An arginine on a strand of the target, a cupin type-1 domain-containing protein from Blastopirellula marina, stood out as the only positively charged side chain at a site rich in threonine and glutamine and bordered by an acidic tail.

Target sequence: MDIVNLNDAPPFTTKDGSEIRELLAHRNSCIEKQSLAEARLPPGTSTTAHYHPKTEEIYYITHGQGRMQIGDELKDVVVGDSIAIPPGQVHQITNTGSETLRLLCCCAPAYEHDDTILVEPEEG

Starting nanobody sequence: QVQLQESGGGLVQAGGSLRLSCAASGNISVSNNMGWYRQAPGKEREFVAAIYGDGATHYADSVKGRFTISRDNAKNTVYLQMNSLKPEDTAVYYCASLFYNYWGQGTQVTVSS

Folding the sequences together gives this model.
């Protein structure tokens, strides 16, 4: 039985600037078609705008509050909100609260580092 | 090159006011998510204020009611109006494009008691 406790997962900073704890993925469990991680953002910080060509994501807010952007749509999000992010959609989340924003990231297909593309300004 | 250039910092007495400006050049538009941050000596950089693409604003509790973020899209400039300044507001203030994660060089604000 593959069980990972969040408090035992080592953190790392990913391309979008958030602190990630990988919970279940193919490298540490029998799960191959999807992945689960926790992301954390300090107060007032945001992920860099990015998209995933292949992967759809679900964010589930567990602590704090944020401001979610998908494409041109912006919305406040709070604990208990589930957010659907289709493949190819540019998205960004900002911590608008005074505590650490924490959320679960579900990815299908499973998260791959090279499937995260940062948005850059056009040549100046 | 993408550039964010802050100005308007300086020395001011407690209770005074300053207005900071952040001019964006090149391909950065201030109509996207923009923010102000500050860093006091020996401390971590902290959030001050943000203005989002839809015009919504957000403030740190420590500055709420005293500071106002705004922007002028025609001038591609973001502002931070700082009123009722306190010595605790002394810091280097940074403008940021949150959408692209680009930062200015900072402007010093010093509030004397």
């Amino acid at each position: 039985m593959d069980i990972v406790n969040l408090n035992d997962a080592p953190p790392f900073t990913t391309k979008d600037g958030s602190e990630i704890r990988e919970l279940l993925a193919h490298r540490n469990s029998c799960i191959e078609k999807q992945s689960l991680a926790e992301a954390r953002l300090p107060p007032g910080t945001s992920t860099t705008a990015h998209y995933h060509p292949k992967t759809e994501e679900i964010y589930y807010i567990t602590h704090g509050q944020g401001r979610m952007q998908i494409g041109d749509e912006l919305k406040d999000v709070v604990v208990g909100d589930s957010i659907a992010i289709p493949p190819g959609q540019v998205h960004q989340i900002t911590n608008t609260g005074s505590e650490t924003l924490r959320l679960l990231c579900c990815c299908a297909p499973a998260y791959e580092h090279d499937d995260t593309i940062l948005v850059e300004p056009e040549e100046g | 090159q993408v550039q964010l250039q802050e100005s308007g910092g300086g020395l001011v007495q407690a209770g005074g006011s300053l207005r900071l400006s952040c001019a964006a050049s090149g391909n950065i538009s201030v109509s996207n998510n923009m923010g102000w941050y500050r860093q006091a000596p020996g401390k971590e950089r902290e959030f001050v204020a943000a203005i989002y693409g839809d015009g919504a604003t957000h403030y740190a509790d420590s500055v709420k009611g005293r500071f106002t973020i705004s922007r002028d899209n025609a001038k591609n400039t973001v502002y931070l109006q700082m009123n009722s300044l306190k010595p605790e507001d002394t810091a280097v203030y940074y403008c940021a494009s949150l959408f692209y994660n680009y930062w200015g060089q900072g402007t010093q604000v010093t509030v004397s008691s």

All structures and effects on binding described here came from computation, not experiment. Residues were numbered sequentially along each chain, not by an antibody scheme.

In the starting model, the binder's CDR2 lay against that arginine, Arg67. CDR1 hydrogen-bonded to target Gln69, Gln92 and Glu122, while CDR3 reached from the target loop at Thr48 and Ala49 to the tail around Pro121. Each variant was compared with the reference, the best design so far, which was initially the starting nanobody.

The first variant, with tyrosine in place of Asp54 and isoleucine in place of Tyr100, ranked far lower. Asp54 had formed a salt bridge with target Arg67 and touched Leu74, while Tyr100 had covered target Val119, Glu120 and Pro121. No reliable pose emerged, and the loss of either the charge or the ring could have been responsible.

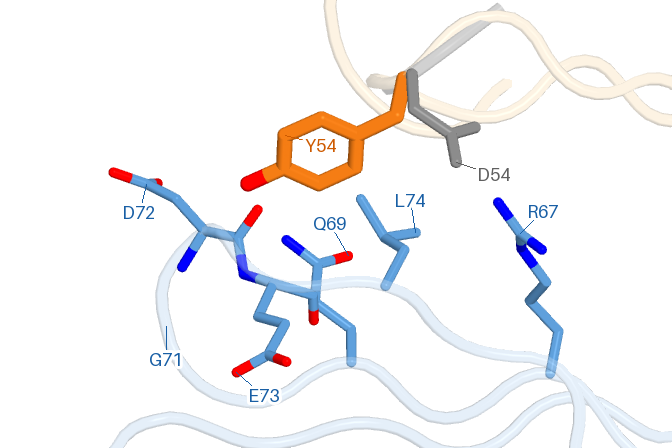
Tyrosine (orange) in place of Asp54 (gray), overlaid on the reference pose, with target residues including Arg67 and Leu74 in blue. Here and below, any dashes link polar atoms that lie close in one sampled model; the description keeps to bonds found in a majority of the models.

With alanine in place of Asn33 and leucine in place of Tyr52, computed binding went down sharply. Asn33 had hydrogen-bonded to target Gln69 and Gln92, which an alanine side chain cannot do, and Tyr52 had rested on target Arg67 and Thr94. The variant could not be placed with confidence.

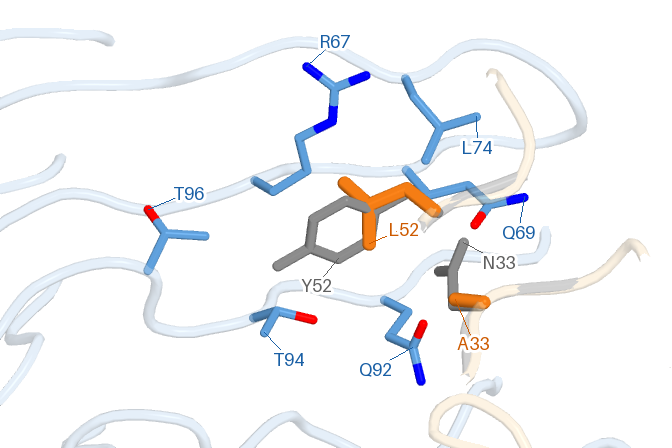
Leucine in place of Tyr52 and alanine in place of Asn33, overlaid on the reference pose near target Arg67, Gln69 and Gln92.

Arginine in place of Asn27, together with alanine in place of Tyr52, was predicted to be strongly deleterious. Asn27 had bonded to the backbone of target Glu122, and alanine left little to cover target Arg67 and Thr94. The pose was too uncertain to show whether the new arginine reached the acidic tail.

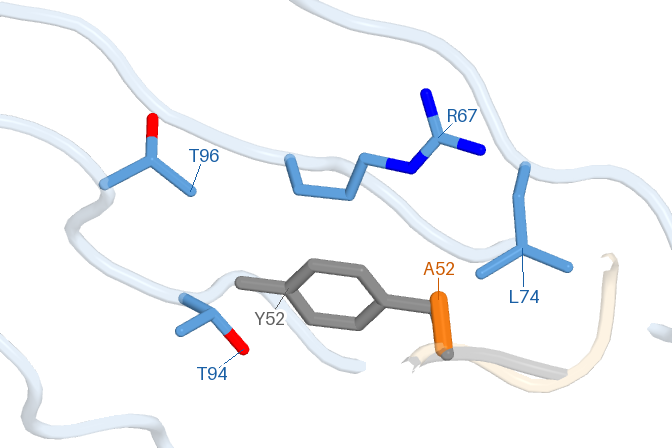
Alanine in place of Tyr52, overlaid on the reference pose beside target Arg67 and Thr94.

Aspartate in place of Gly53 was predicted to diminish binding greatly. The glycine had only grazed target Leu74, and the variant had no dependable pose. This CDR2 position may have lacked room for a side chain or needed glycine's backbone flexibility.

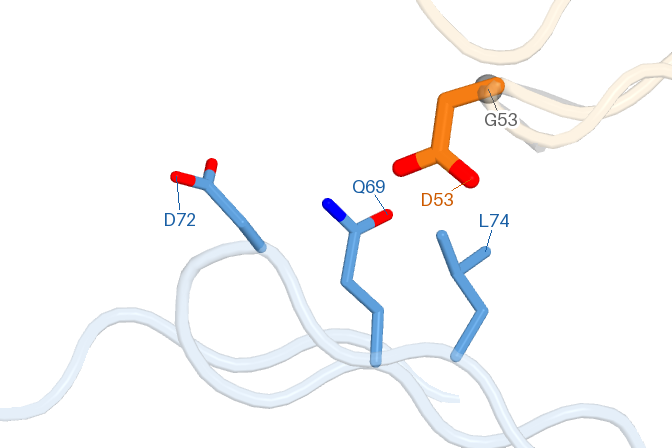
Aspartate in place of Gly53, overlaid on the reference pose near target Asp72 and Leu74.

A variant carrying histidine in place of Asn33 and isoleucine in place of Tyr100 was expected to be a much weaker binder. Its placement was unresolved. Histidine may have fitted poorly against the two target glutamines, or isoleucine may have covered the tail less well than a flat ring.

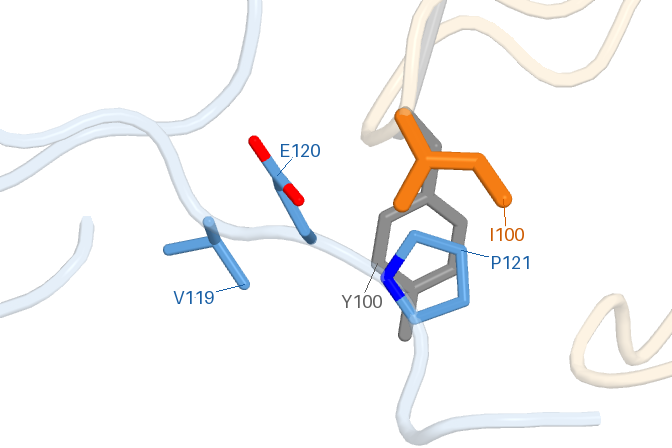
Isoleucine in place of Tyr100, overlaid on the reference pose beside target Val119, Glu120 and Pro121.

Leucine in place of Phe99 ranked far below the reference. Phe99 had lain against target Ala49 and Gln69 and made a backbone-to-backbone hydrogen bond with Ala49. Leucine could in principle keep that bond, yet no convincing complex resulted, suggesting that the aromatic ring itself mattered.

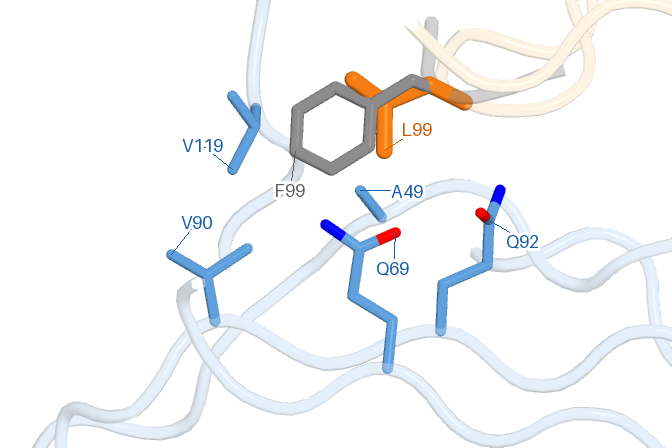
Leucine in place of Phe99, near target Ala49 and Gln69.

Computed binding fell steeply with leucine in place of Tyr52 and tryptophan in place of Tyr102. The first tyrosine had contacted target Arg67 and Thr94, and the second target Pro121. No trustworthy pose was obtained. The ring at binder position 52 again appeared important, although its removal had always accompanied another change.

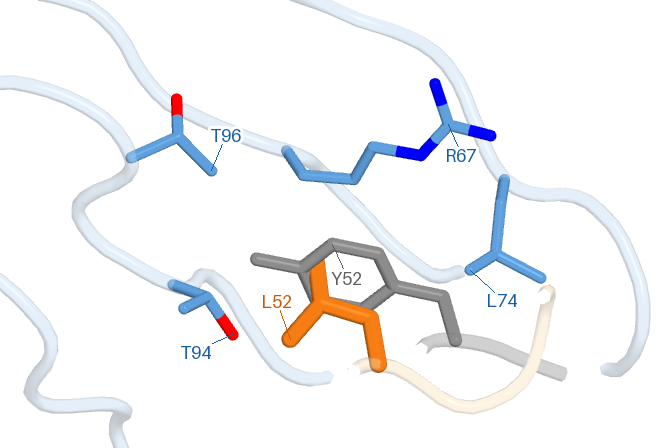
Leucine in place of Tyr52, with target Arg67, Leu74, Thr94 and Thr96.

Serines in place of both Phe99 and Tyr100 were predicted to be highly deleterious. The two rings had spanned the target from Ala49 and Gln69 to the tail. Small polar side chains probably could not replace that surface, and the binding mode was left undefined.

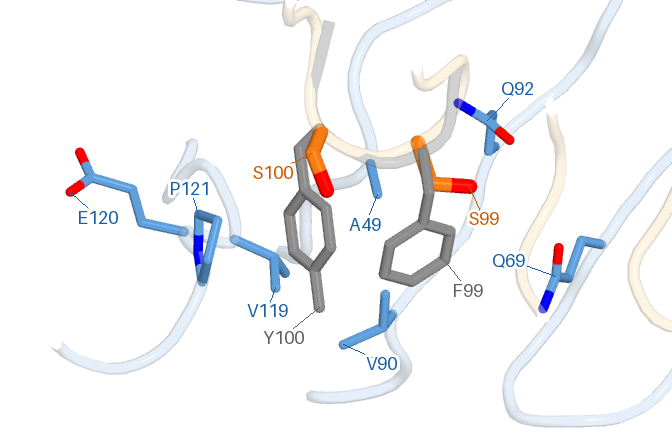
Serines in place of Phe99 and Tyr100, overlaid on the reference pose near target Ala49, Gln69 and Pro121.

Phenylalanine in place of Tyr52, combined with tryptophan in place of Phe99, was predicted to boost binding. Phe52 kept the contacts with target Arg67 and Thr94 and added Leu74 and Thr96. Trp99 preserved the backbone bond and earlier packing while extending to target Val90 and Gln92. Broader aromatic coverage plausibly explained the gain, though neither change was tested alone. Both entered the reference.

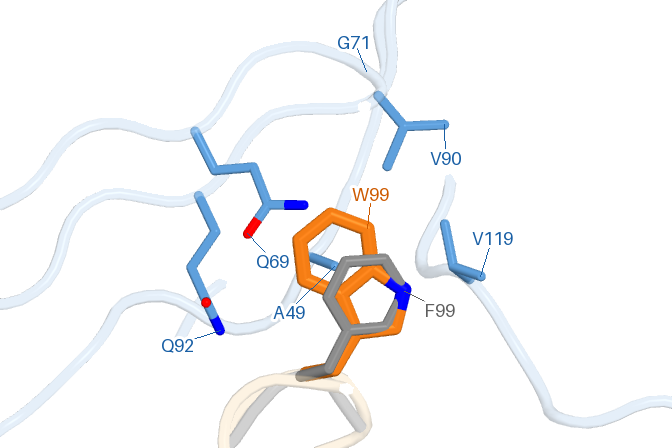
Tryptophan in place of Phe99, among target Ala49, Gln69, Val90 and Gln92.

The variant with valine in place of Phe52 and isoleucine in place of Tyr102 ranked far lower. It gave no credible pose. Valine was probably too short to span target Arg67, Leu74, Thr94 and Thr96, but an effect of the change beside target Pro121 could not be excluded.

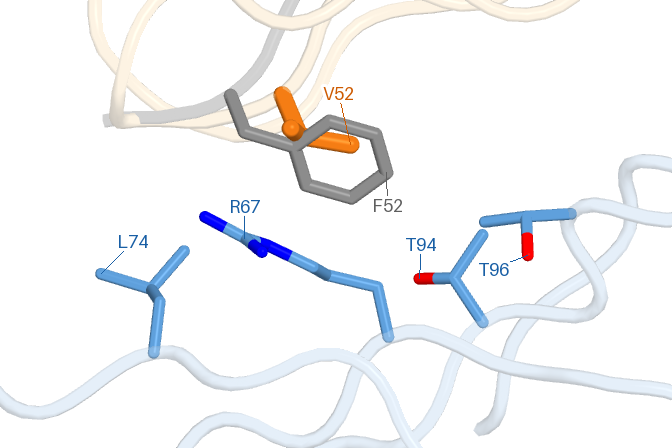
Valine in place of Phe52, facing target Arg67, Leu74, Thr94 and Thr96.

Serine in place of His58 was predicted to be neutral. Both residues touched target Thr96, suggesting that this contact did not require the imidazole ring. The reference retained histidine.

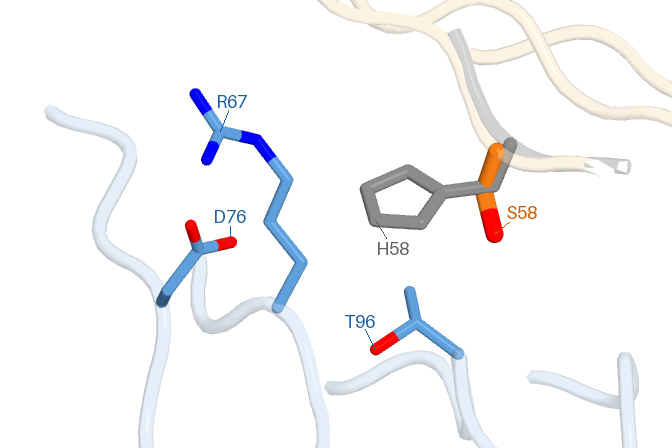
Serine in place of His58, beside target Thr96.

With phenylalanine in place of Leu98 and threonine in place of Tyr102, the nanobody was expected to bind much more weakly. The Leu98 backbone had hydrogen-bonded to target Gln92, and Tyr102 had leaned on target Pro121. A rigid ring at position 98 may have crowded the interface, but without a reliable pose the cause remained open.

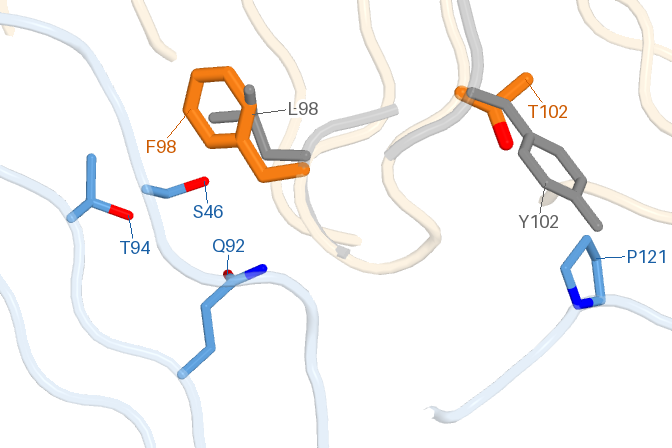
Phenylalanine in place of Leu98 and threonine in place of Tyr102, with target Ser46, Gln92 and Pro121.

Histidine in place of Leu98 sent computed binding far down. It kept the backbone bond to target Gln92 and added both packing and a hydrogen bond with target Ser46. The contacts therefore did not explain the loss.

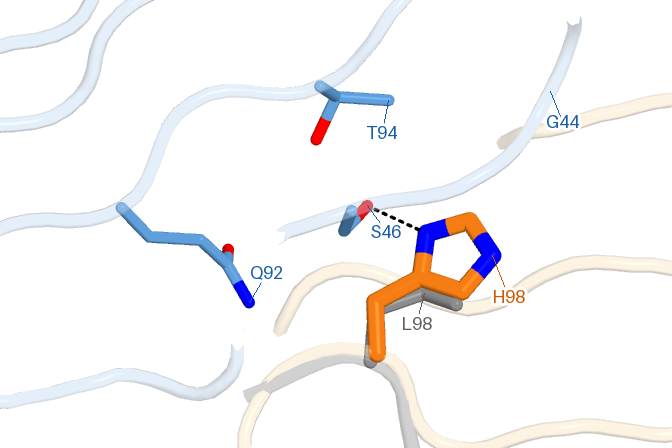
Histidine in place of Leu98, near target Ser46 and Gln92.

Valine in place of Ala56 and arginine in place of Leu98 were together predicted to be beneficial. Val56 packed against target Arg67, which alanine had scarcely reached. Arg98 kept the bond to target Gln92 and added one to the backbone of target Ser46, perhaps because a long, flexible donor fitted where rings did not. Elsewhere, binder Asn33 traded its bond to target Gln69 for bonds to Ser46 and Thr94, and binder His58 bonded to the backbone of target Thr96. The two changes, whose contributions could not be separated, were carried forward.

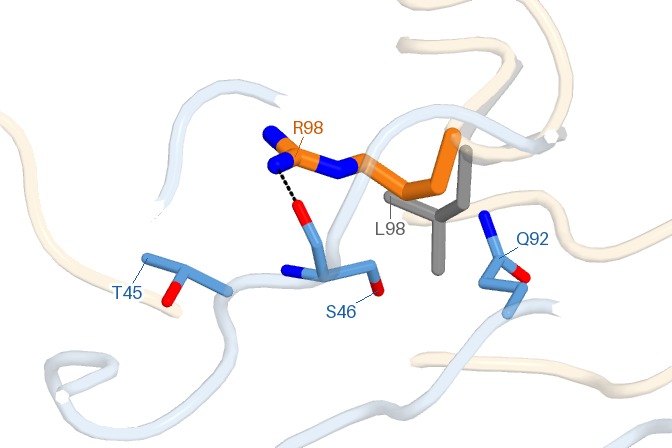
Arginine in place of Leu98, with target Thr45, Ser46 and Gln92.

Serine in place of Asn27 with valine in place of Trp99 was predicted to diminish binding severely. Asn27 had lain along target Pro121 to Glu123 and bonded to the Glu122 backbone, while Trp99 had covered target Ala49, Gln69, Val90 and Gln92. The new pose was uncertain, but the outcome agreed with the earlier losses of the ring at position 99.

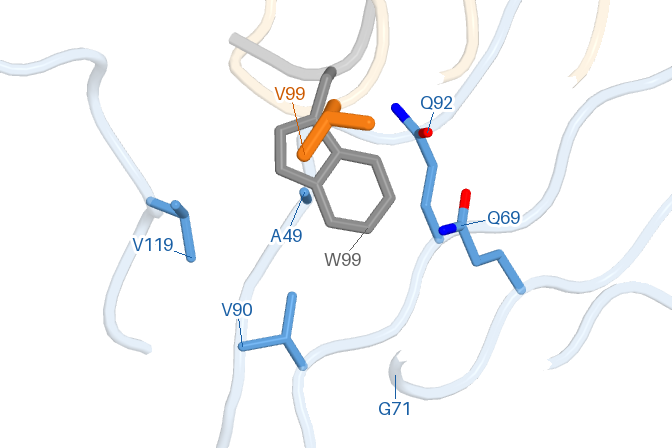
Valine in place of Trp99, among target Ala49, Gln69, Val90 and Gln92.

Leucine in place of Gly53 and histidine in place of Asn101 gave a variant that ranked much lower. Leu53 contacted target Asp72 and Leu74, His101 added a hydrogen bond to the existing contact with target Thr48, and binder Arg98 reached target Thr45. These gains did not account for the result, although strain from replacing the glycine would fit both variants at position 53.

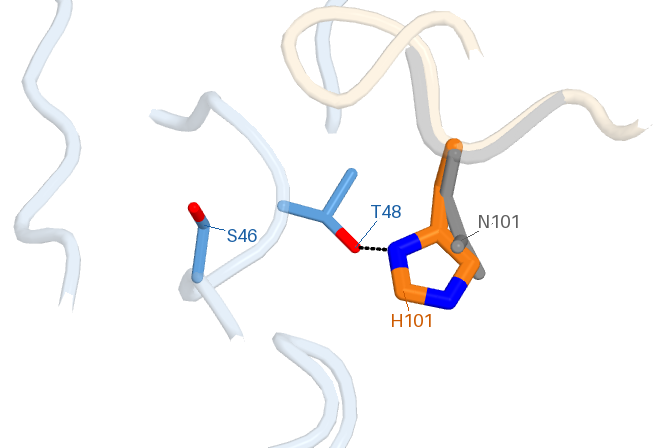
Histidine in place of Asn101, beside target Ser46 and Thr48.

With leucine in place of Tyr102, computed binding went up. Leucine only brushed target Pro121, against which tyrosine had packed, and binder Asn27 also lost its contact with that proline. The contacts offered no explanation for the improvement. The change was kept.

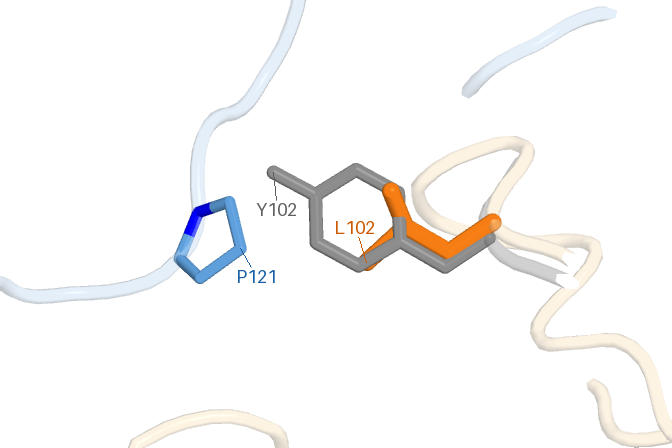
Leucine in place of Tyr102, next to target Pro121.

This last variant was the best overall and ranked far higher than the starting nanobody. It carried Phe52, Val56, Arg98, Trp99 and Leu102, and its interface was predicted with confidence.

Final sequence: QVQLQESGGGLVQAGGSLRLSCAASGNISVSNNMGWYRQAPGKEREFVAAIFGDGVTHYADSVKGRFTISRDNAKNTVYLQMNSLKPEDTAVYYCASRWYNLWGQGTQVTVSS

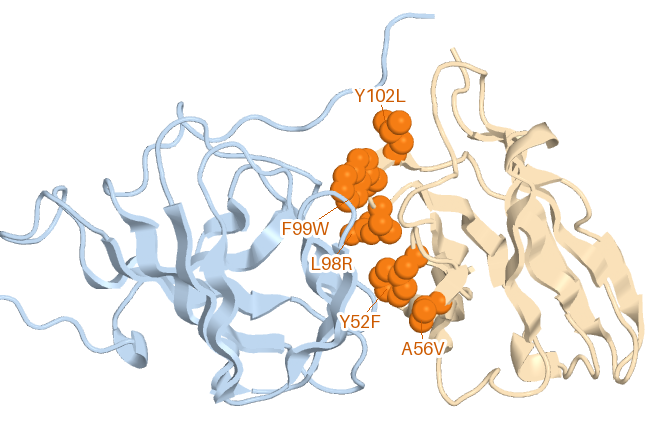
The final complex, with the target in pale blue, the binder in pale orange and side chains differing from the start as orange spheres.

Overall, the predictions favored aromatic rings at binder positions 52 and 99: phenylalanine across target Arg67, Leu74, Thr94 and Thr96, and tryptophan over target Ala49, Gln69, Val90 and Gln92. They also favored, as a pair, valine at 56 against target Arg67 and arginine at 98 bonded to the target Ser46 backbone. The best model retained binder Asp54 for the salt bridge, Asn33 for hydrogen bonds to the polar face, and Asn27 and Tyr100 along the tail, although none of these was changed alone. Position 58 tolerated serine, and position 102 did better with leucine than with tyrosine.

The predictions disfavored non-aromatic residues at 99, histidine at 98 and replacement of Gly53. On the evidence of paired changes only, they also disfavored aliphatic residues at 52 and phenylalanine at 98. Additional contacts did not by themselves signal stronger predicted binding.